# Editing an antibody Fv against a DUF1858 protein

The target is a DUF1858 domain-containing protein from Bacillota, possibly just one domain of it. Its site combines short helices with neighbouring loops and presents polar, charged and hydrophobic side chains.

Target sequence: MSKVLKLNESILELVTRHPEAVDIMAGLGFHDITKPGMLQTAGRFMTLSKGMKLKRIELETVRLAFEQHGFGIIE

Starting Fv: VH: QVQLVQSGAEVKKPGESLKISCKGSGYTFTRYDIGWVRQKPGKGLEWVGIIFTANSDTRYSPSFQGLVTFSADKSSSTAYLQWSSLQASDTAIYYCARLGNVSDPDIRDVWGQGTTVTVSS VL: QSVLTQPPSASGTPGQRVTISCSGGSSNIGDTTVNWYQQLPATAPKLLIYNNNKRPSGVSDRFSGSKSGTSASLAISGLQSVDEADYFCAALDTRDGDILFGGGTKLTVL

Predicted structure:
Amino acid sequence: MSKVLKLNESILELVTRHPEAVDIMAGLGFHDITKPGMLQTAGRFMTLSKGMKLKRIELETVRLAFEQHGFGIIE
Amino acid sequence: QVQLVQSGAEVKKPGESLKISCKGSGYTFTRYDIGWVRQKPGKGLEWVGIIFTANSDTRYSPSFQGLVTFSADKSSSTAYLQWSSLQASDTAIYYCARLGNVSDPDIRDVWGQGTTVTVSS
Amino acid sequence: QSVLTQPPSASGTPGQRVTISCSGGSSNIGDTTVNWYQQLPATAPKLLIYNNNKRPSGVSDRFSGSKSGTSASLAISGLQSVDEADYFCAALDTRDGDILFGGGTKLTVL
Repeated sequence: MSKVLKLNESILELVTRHPEAVDIMAGLGFHDITKPGMLQTAGRFMTLSKGMKLKRIELETVRLAFEQHGFGIIE
Repeated sequence: QVQLVQSGAEVKKPGESLKISCKGSGYTFTRYDIGWVRQKPGKGLEWVGIIFTANSDTRYSPSFQGLVTFSADKSSSTAYLQWSSLQASDTAIYYCARLGNVSDPDIRDVWGQGTTVTVSS
Repeated sequence: QSVLTQPPSASGTPGQRVTISCSGGSSNIGDTTVNWYQQLPATAPKLLIYNNNKRPSGVSDRFSGSKSGTSASLAISGLQSVDEADYFCAALDTRDGDILFGGGTKLTVL
């Protein structure tokens, strides 16, 4: 049973279900996620899909990083 | 069982300082951050900012940067909000909230009862 | 002041469905998700809806949320007198990282 990345759930929801996603996202350039309190504030409102748009990170880059860690992606 | 209890109502004059408190109980204080929210009379909610209770780092809403100071005392499980010089426009109810963390499956916050601050000449 | 716009009041009778709107812009509601908070008289706010349309445990399924473009809506079905409260939307402002609340809607149950 593979892990599932839902691009439209909040970052807080994603990390609650899959704590390892924090390090994967930080490696992709989402450095703010590791700052204290960011998950409980901005992470409540931000989704991975919206964060990719704001930081101009291509979906393919995100997909490859998460798939290398055993995630399947649902858009 | 988890609760935040805030200090009592305050009546102050412009220019005076003030420090209000938010005491947490029923949980490990340093595992959760404390957010602050302002509500002026008859108005909506405003985000003031957050203090990271483990290390006392702070992040203020841009609207409040330089106007208030957060602090926390780990030994008493208490967070503080303070002003060095109150203004009439600071008149409001101030809420503290314990923000949920990654181990909280319901993504819920716990709120204090609010502290009413009245600033008038 | 809030940059998210809500009607200042709404009303309905018991059993009816009412909706409360929240209008914002592309850099907040458009680019992020919306939370809704309920504030009963003389009490602290309570999270009612998160991520546009999800309910925390313990929140009645009479409450639902939706989002389209730069607007969001809270719906309350089967209206009850205990629903009489202030309702606030919230979103992140992606330009400065601030959390924005709407001005609030006072719901009266007639």

Numbering is sequential along each chain. Binder residues are marked VH or VL, and the baseline is the best design so far. All structures and binding outcomes here come from computation, not experiment.

## VH phenylalanine 52 to tryptophan and leucine 99 to arginine

If tested, this variant should come out behind the baseline. VH Phe52 in CDR-H2 originally rests on target Pro36 and Gly37, and VH Leu99 in CDR-H3 on Gln40. The variant has no reliable pose, so neither the larger ring nor the new charge can be singled out.

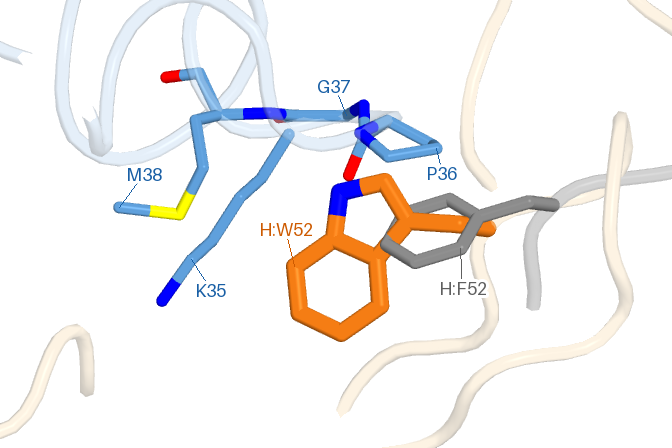
VH phenylalanine 52 to tryptophan, overlaid on the baseline pose near target Pro36 and Gly37, with the old side chain gray, the new orange and target residues blue. Dashes in these pictures mark polar contacts in a single prediction; the description keeps to bonds found in a majority of the models.

## VL lysine 54 to tryptophan

With tryptophan here, the binder is expected to bind less tightly. VL Lys54 in CDR-L2 packs against target Glu13 and forms a salt bridge with it. The variant's placement is uncertain, but a bulky, neutral ring plausibly suits this acidic spot less well.

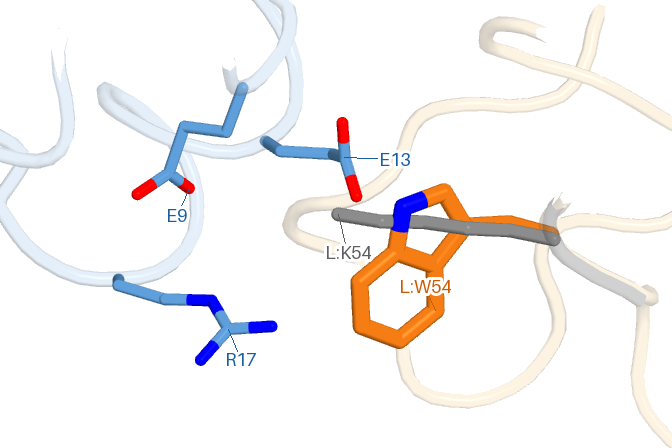
VL lysine 54 to tryptophan, overlaid on the baseline pose near target Glu9, Glu13 and Arg17.

## VL leucine 92 to proline

In a word, the prediction for this edit is worse. VL Leu92 in CDR-L3 lies against target Ala42 and Phe45. No dependable pose emerges with proline, which has less reach and may also distort the loop.

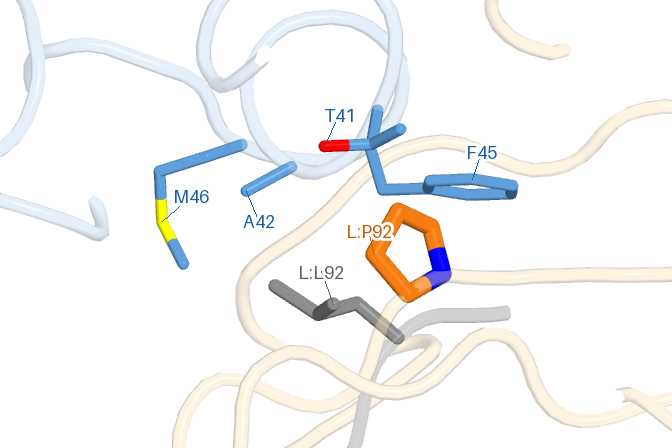
VL leucine 92 to proline, overlaid on the baseline pose near target Ala42 and Phe45.

## VH isoleucine 107 to histidine

In the model, this edit neither helps nor hurts binding appreciably. VH Ile107 in CDR-H3 packs against target Leu12 and Glu13, and its backbone hydrogen-bonds to Arg44. Histidine keeps the packing and adds a hydrogen bond to Thr16, while the Arg44 bond passes to VH Gly100. This looks like an even trade, and isoleucine stays.

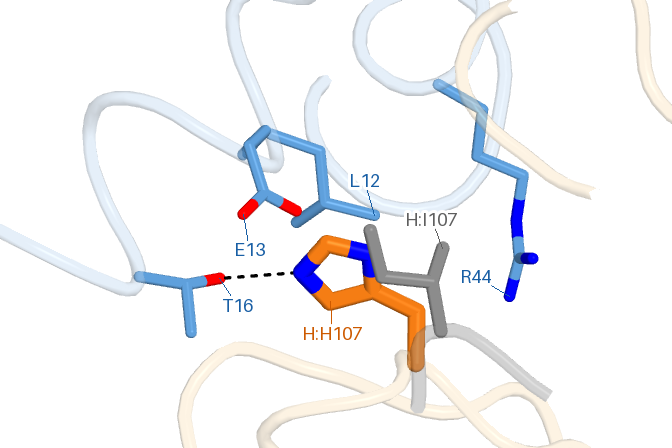
VH isoleucine 107 to histidine, with target Leu12, Glu13, Thr16 and Arg44.

## VL isoleucine 99 to alanine

Introducing alanine decreases predicted affinity. VL Ile99 in CDR-L3 contacts target Thr41 and Phe45. The variant cannot be placed with confidence, but a lone methyl group probably leaves a gap beside the target's aromatic ring.

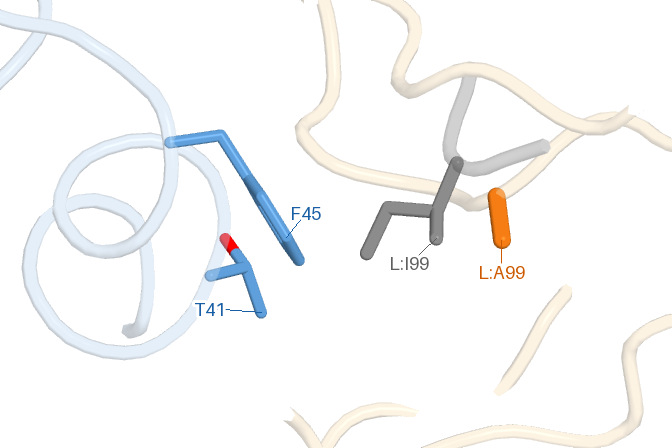
VL isoleucine 99 to alanine, with target Thr41 and Phe45.

## VL tyrosine 50 to aspartate and leucine 92 to alanine

This pair should rank behind the baseline if tested. Framework VL Tyr50 packs against target Glu13, which aspartate could repel, and alanine shortens the side chain meeting Ala42 and Phe45. Either could matter, and no trustworthy pose is available.

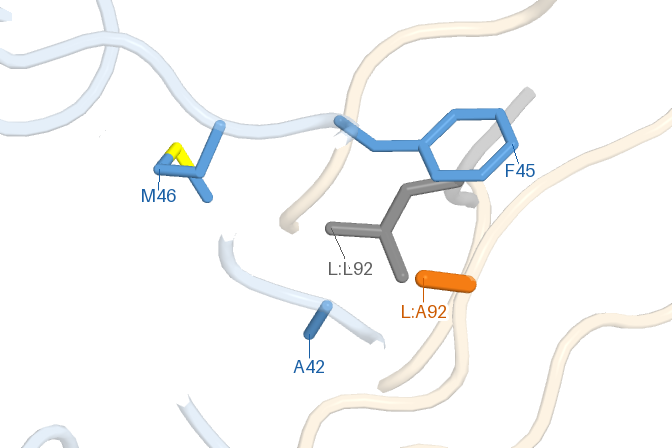
VL leucine 92 to alanine, with target Ala42, Phe45 and Met46.

## VH valine 102 to threonine and VL threonine 33 to glutamate

With these edits, the binder is expected to bind about as tightly. In CDR-H3, VH Thr102 keeps valine's contact with target Val15 and adds Thr16. In CDR-L1, VL Glu33 retains the packing and backbone pairing with Phe45 and forms a salt bridge with Lys50. However, threonine's side-chain hydrogen bonds to the Arg44 and Phe45 backbone disappear, as does the VL Gly30 bond to Lys50. Gains and losses seem to cancel, and neither edit is kept.

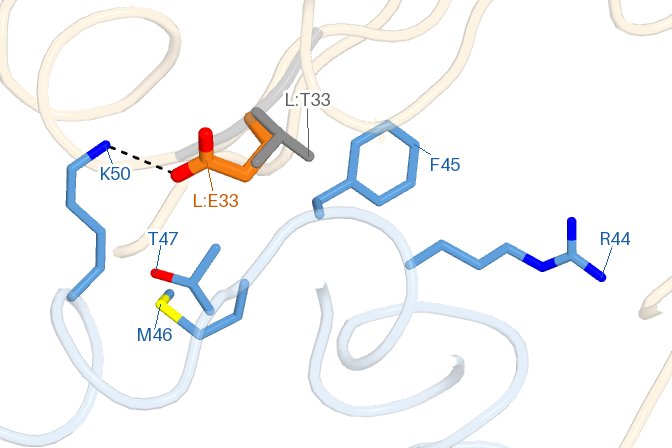
VL threonine 33 to glutamate, with target Arg44, Phe45, Thr47 and Lys50.

## VH glycine 100 to leucine and VL leucine 92 to isoleucine

The one-word forecast for this pair is worse. VH Gly100 only grazes target Gln40 and Arg44, yet may have no room for a side chain. Isoleucine's branching near the backbone could also alter the VL fit against Ala42 and Phe45. Without a reliable pose, both remain guesses.

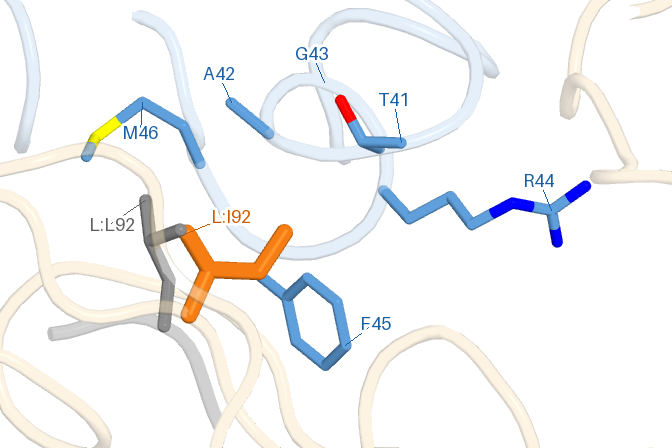
VL leucine 92 to isoleucine, overlaid on the baseline pose near target Ala42 and Phe45.

## VL asparagine 51 to tyrosine and alanine 91 to tyrosine

When modelled, these edits hurt binding. VL Asn51 in CDR-L2 hydrogen-bonds to target Glu13, while VL Ala91 in CDR-L3 just brushes Phe45. The variant's pose is unresolved, and either large ring might crowd its surroundings.

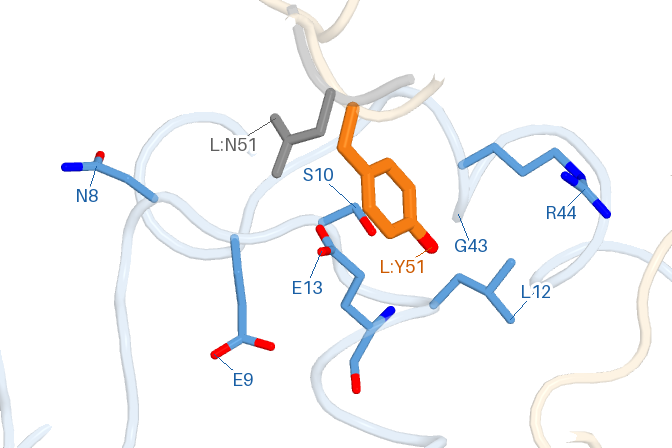
VL asparagine 51 to tyrosine, overlaid on the baseline pose near target Asn8, Ser10 and Glu13.

## VL tyrosine 50 to lysine

Introducing lysine lowers predicted affinity, with no convincing pose. Although a positive charge could complement target Glu13, the edit removes the ring that packs against it. Tyrosine's shape, or its support of nearby loops, probably matters more than charge pairing.

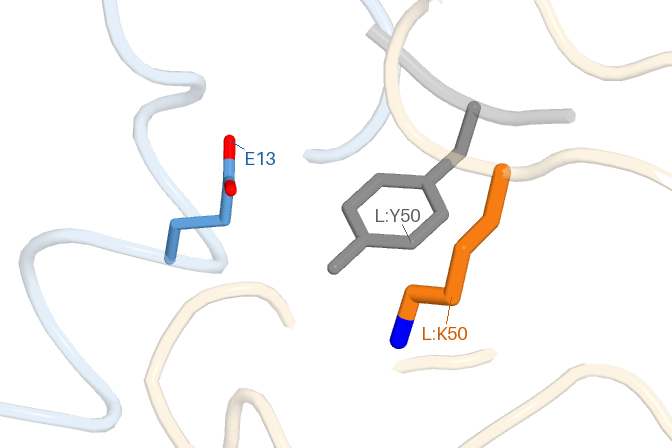
VL tyrosine 50 to lysine, overlaid on the baseline pose beside target Glu13.

## VH leucine 99 to phenylalanine and valine 102 to phenylalanine

If tested, this variant should finish ahead of the baseline. VH Phe99 keeps the contact with target Gln40 and reaches Arg44, while VH Phe102 trades Val15 for Glu13 and Arg44. Aromatic faces can cover these long side chains, which may outweigh the Glu13 contacts lost by VH Ile107, VL Asn51 and VL Lys54. Both edits enter the baseline.

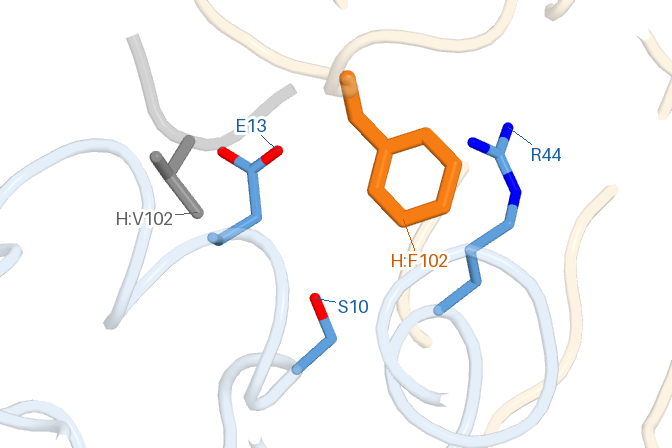
VH valine 102 to phenylalanine, with the old binder overlaid on the new pose near target Ser10, Glu13 and Arg44.

## VH phenylalanine 52 to glutamine

With glutamine here, the binder is expected to bind more tightly. VH Phe52 contacts target Gly37 in the current baseline, whereas VH Gln52 meets Pro36. VH Asp57 joins it there and VH Ile50 settles against Gly37, though VL Tyr50 loses touch with Glu13. A slimmer, flexible side chain may let CDR-H2 sit closer to this target loop. The edit is carried forward.

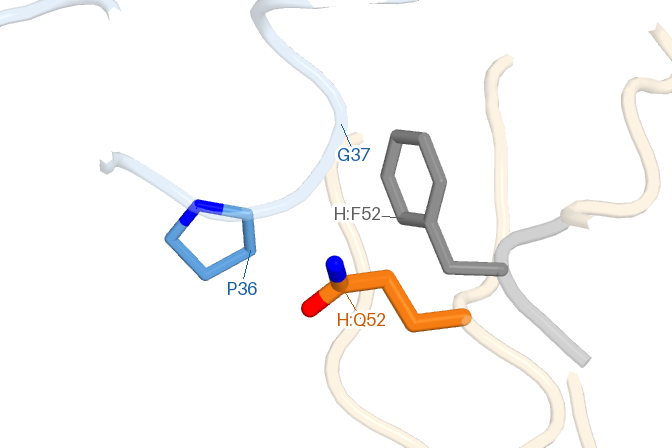
VH phenylalanine 52 to glutamine, with target Pro36 and Gly37.

## VH phenylalanine 99 to leucine and VL arginine 95 to serine

Summed up in a word, the prediction is better. The restored VH Leu99 keeps target Gln40 but gives up Arg44, and VH Asn101 gains packing against Leu12. Neither residue at VL 95, in CDR-L3, makes steady target contact. The contacts do not clearly explain the gain or assign credit, but a ring at VH 99 appears unnecessary. Both edits are kept.

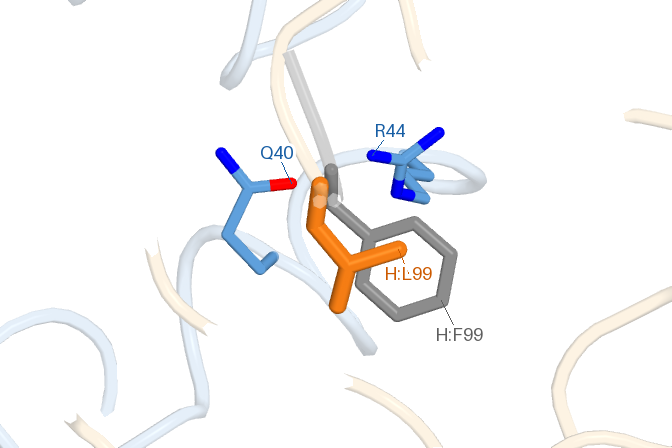
VH phenylalanine 99 to leucine, with target Gln40 and Arg44.

## VH aspartate 33 to phenylalanine and VL tyrosine 50 to glutamate

In the model, this pair hurts binding severely. VH Asp33 in CDR-H1 hardly reaches target Gln40, whereas phenylalanine covers Pro36, Gly37 and Gln40. Meanwhile, VH Gln52 and Asp57 lose Pro36, and VH Ile50 loses Gln40. VL Glu50 replaces tyrosine's packing with a negative charge near Glu13, although VL Lys54 regains its salt bridge. Displacement of CDR-H2, repulsion or both could be responsible, and the baseline stands.

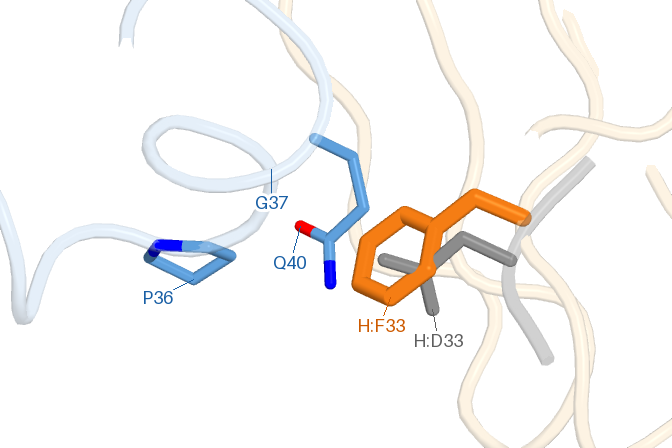
VH aspartate 33 to phenylalanine, with target Pro36, Gly37 and Gln40.

## VH asparagine 101 to aspartate and phenylalanine 102 to leucine

Introducing these edits leaves predicted affinity roughly unchanged. VH Asp101 gives up asparagine's packing on target Leu12 and only skims Thr16. VH Leu102 covers Leu12, Glu13 and Arg44 as phenylalanine does, suggesting that hydrophobic bulk may suffice. Neither edit is kept.

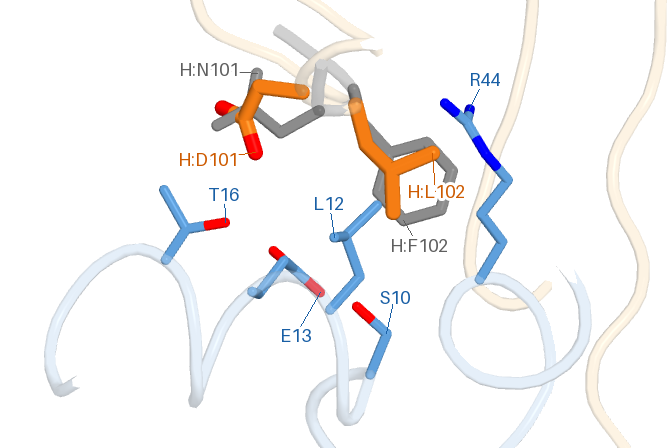
VH asparagine 101 to aspartate and phenylalanine 102 to leucine, with target Leu12, Glu13, Thr16 and Arg44.

## The final design

The best design carries VH phenylalanine 52 to glutamine, VH valine 102 to phenylalanine and VL arginine 95 to serine. It is predicted to bind far better than the start, with a confidently modelled interface.

Final Fv: VH: QVQLVQSGAEVKKPGESLKISCKGSGYTFTRYDIGWVRQKPGKGLEWVGIIQTANSDTRYSPSFQGLVTFSADKSSSTAYLQWSSLQASDTAIYYCARLGNFSDPDIRDVWGQGTTVTVSS VL: QSVLTQPPSASGTPGQRVTISCSGGSSNIGDTTVNWYQQLPATAPKLLIYNNNKRPSGVSDRFSGSKSGTSASLAISGLQSVDEADYFCAALDTSDGDILFGGGTKLTVL

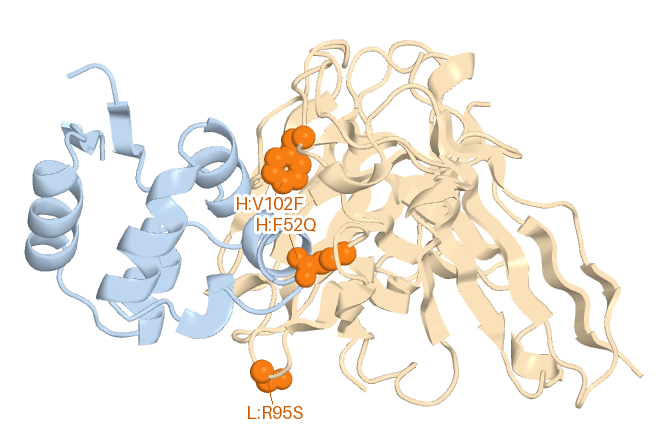
The final complex, with the target pale blue, the binder pale orange and side chains that differ from the start as orange spheres.

## What the predictions favor

Target Phe45 appears to anchor the light chain. The predictions favor keeping hydrophobic VL Leu92 and Ile99 against it, along with the backbone pairing from VL 33.

On the heavy chain, they favor a large hydrophobic residue at VH 102 across target Leu12, Glu13 and Arg44, with VH Asp109 pairing with Arg44. Leucine at VH 99 suffices for Gln40, and glutamine at VH 52 suits Pro36 better than phenylalanine. Beside target Glu13, VL Tyr50 is preferred, since every variant with a charge there falls behind.

Edits to avoid include proline at VL 92, alanine at VL 99 and tryptophan at VL 54. Added bulk at VH 33, VH 100, VL 51 or VL 91 is also suspect, though tested only in pairs. An extra hydrogen bond or salt bridge brings no clear predicted gain here when existing ones are given up for it.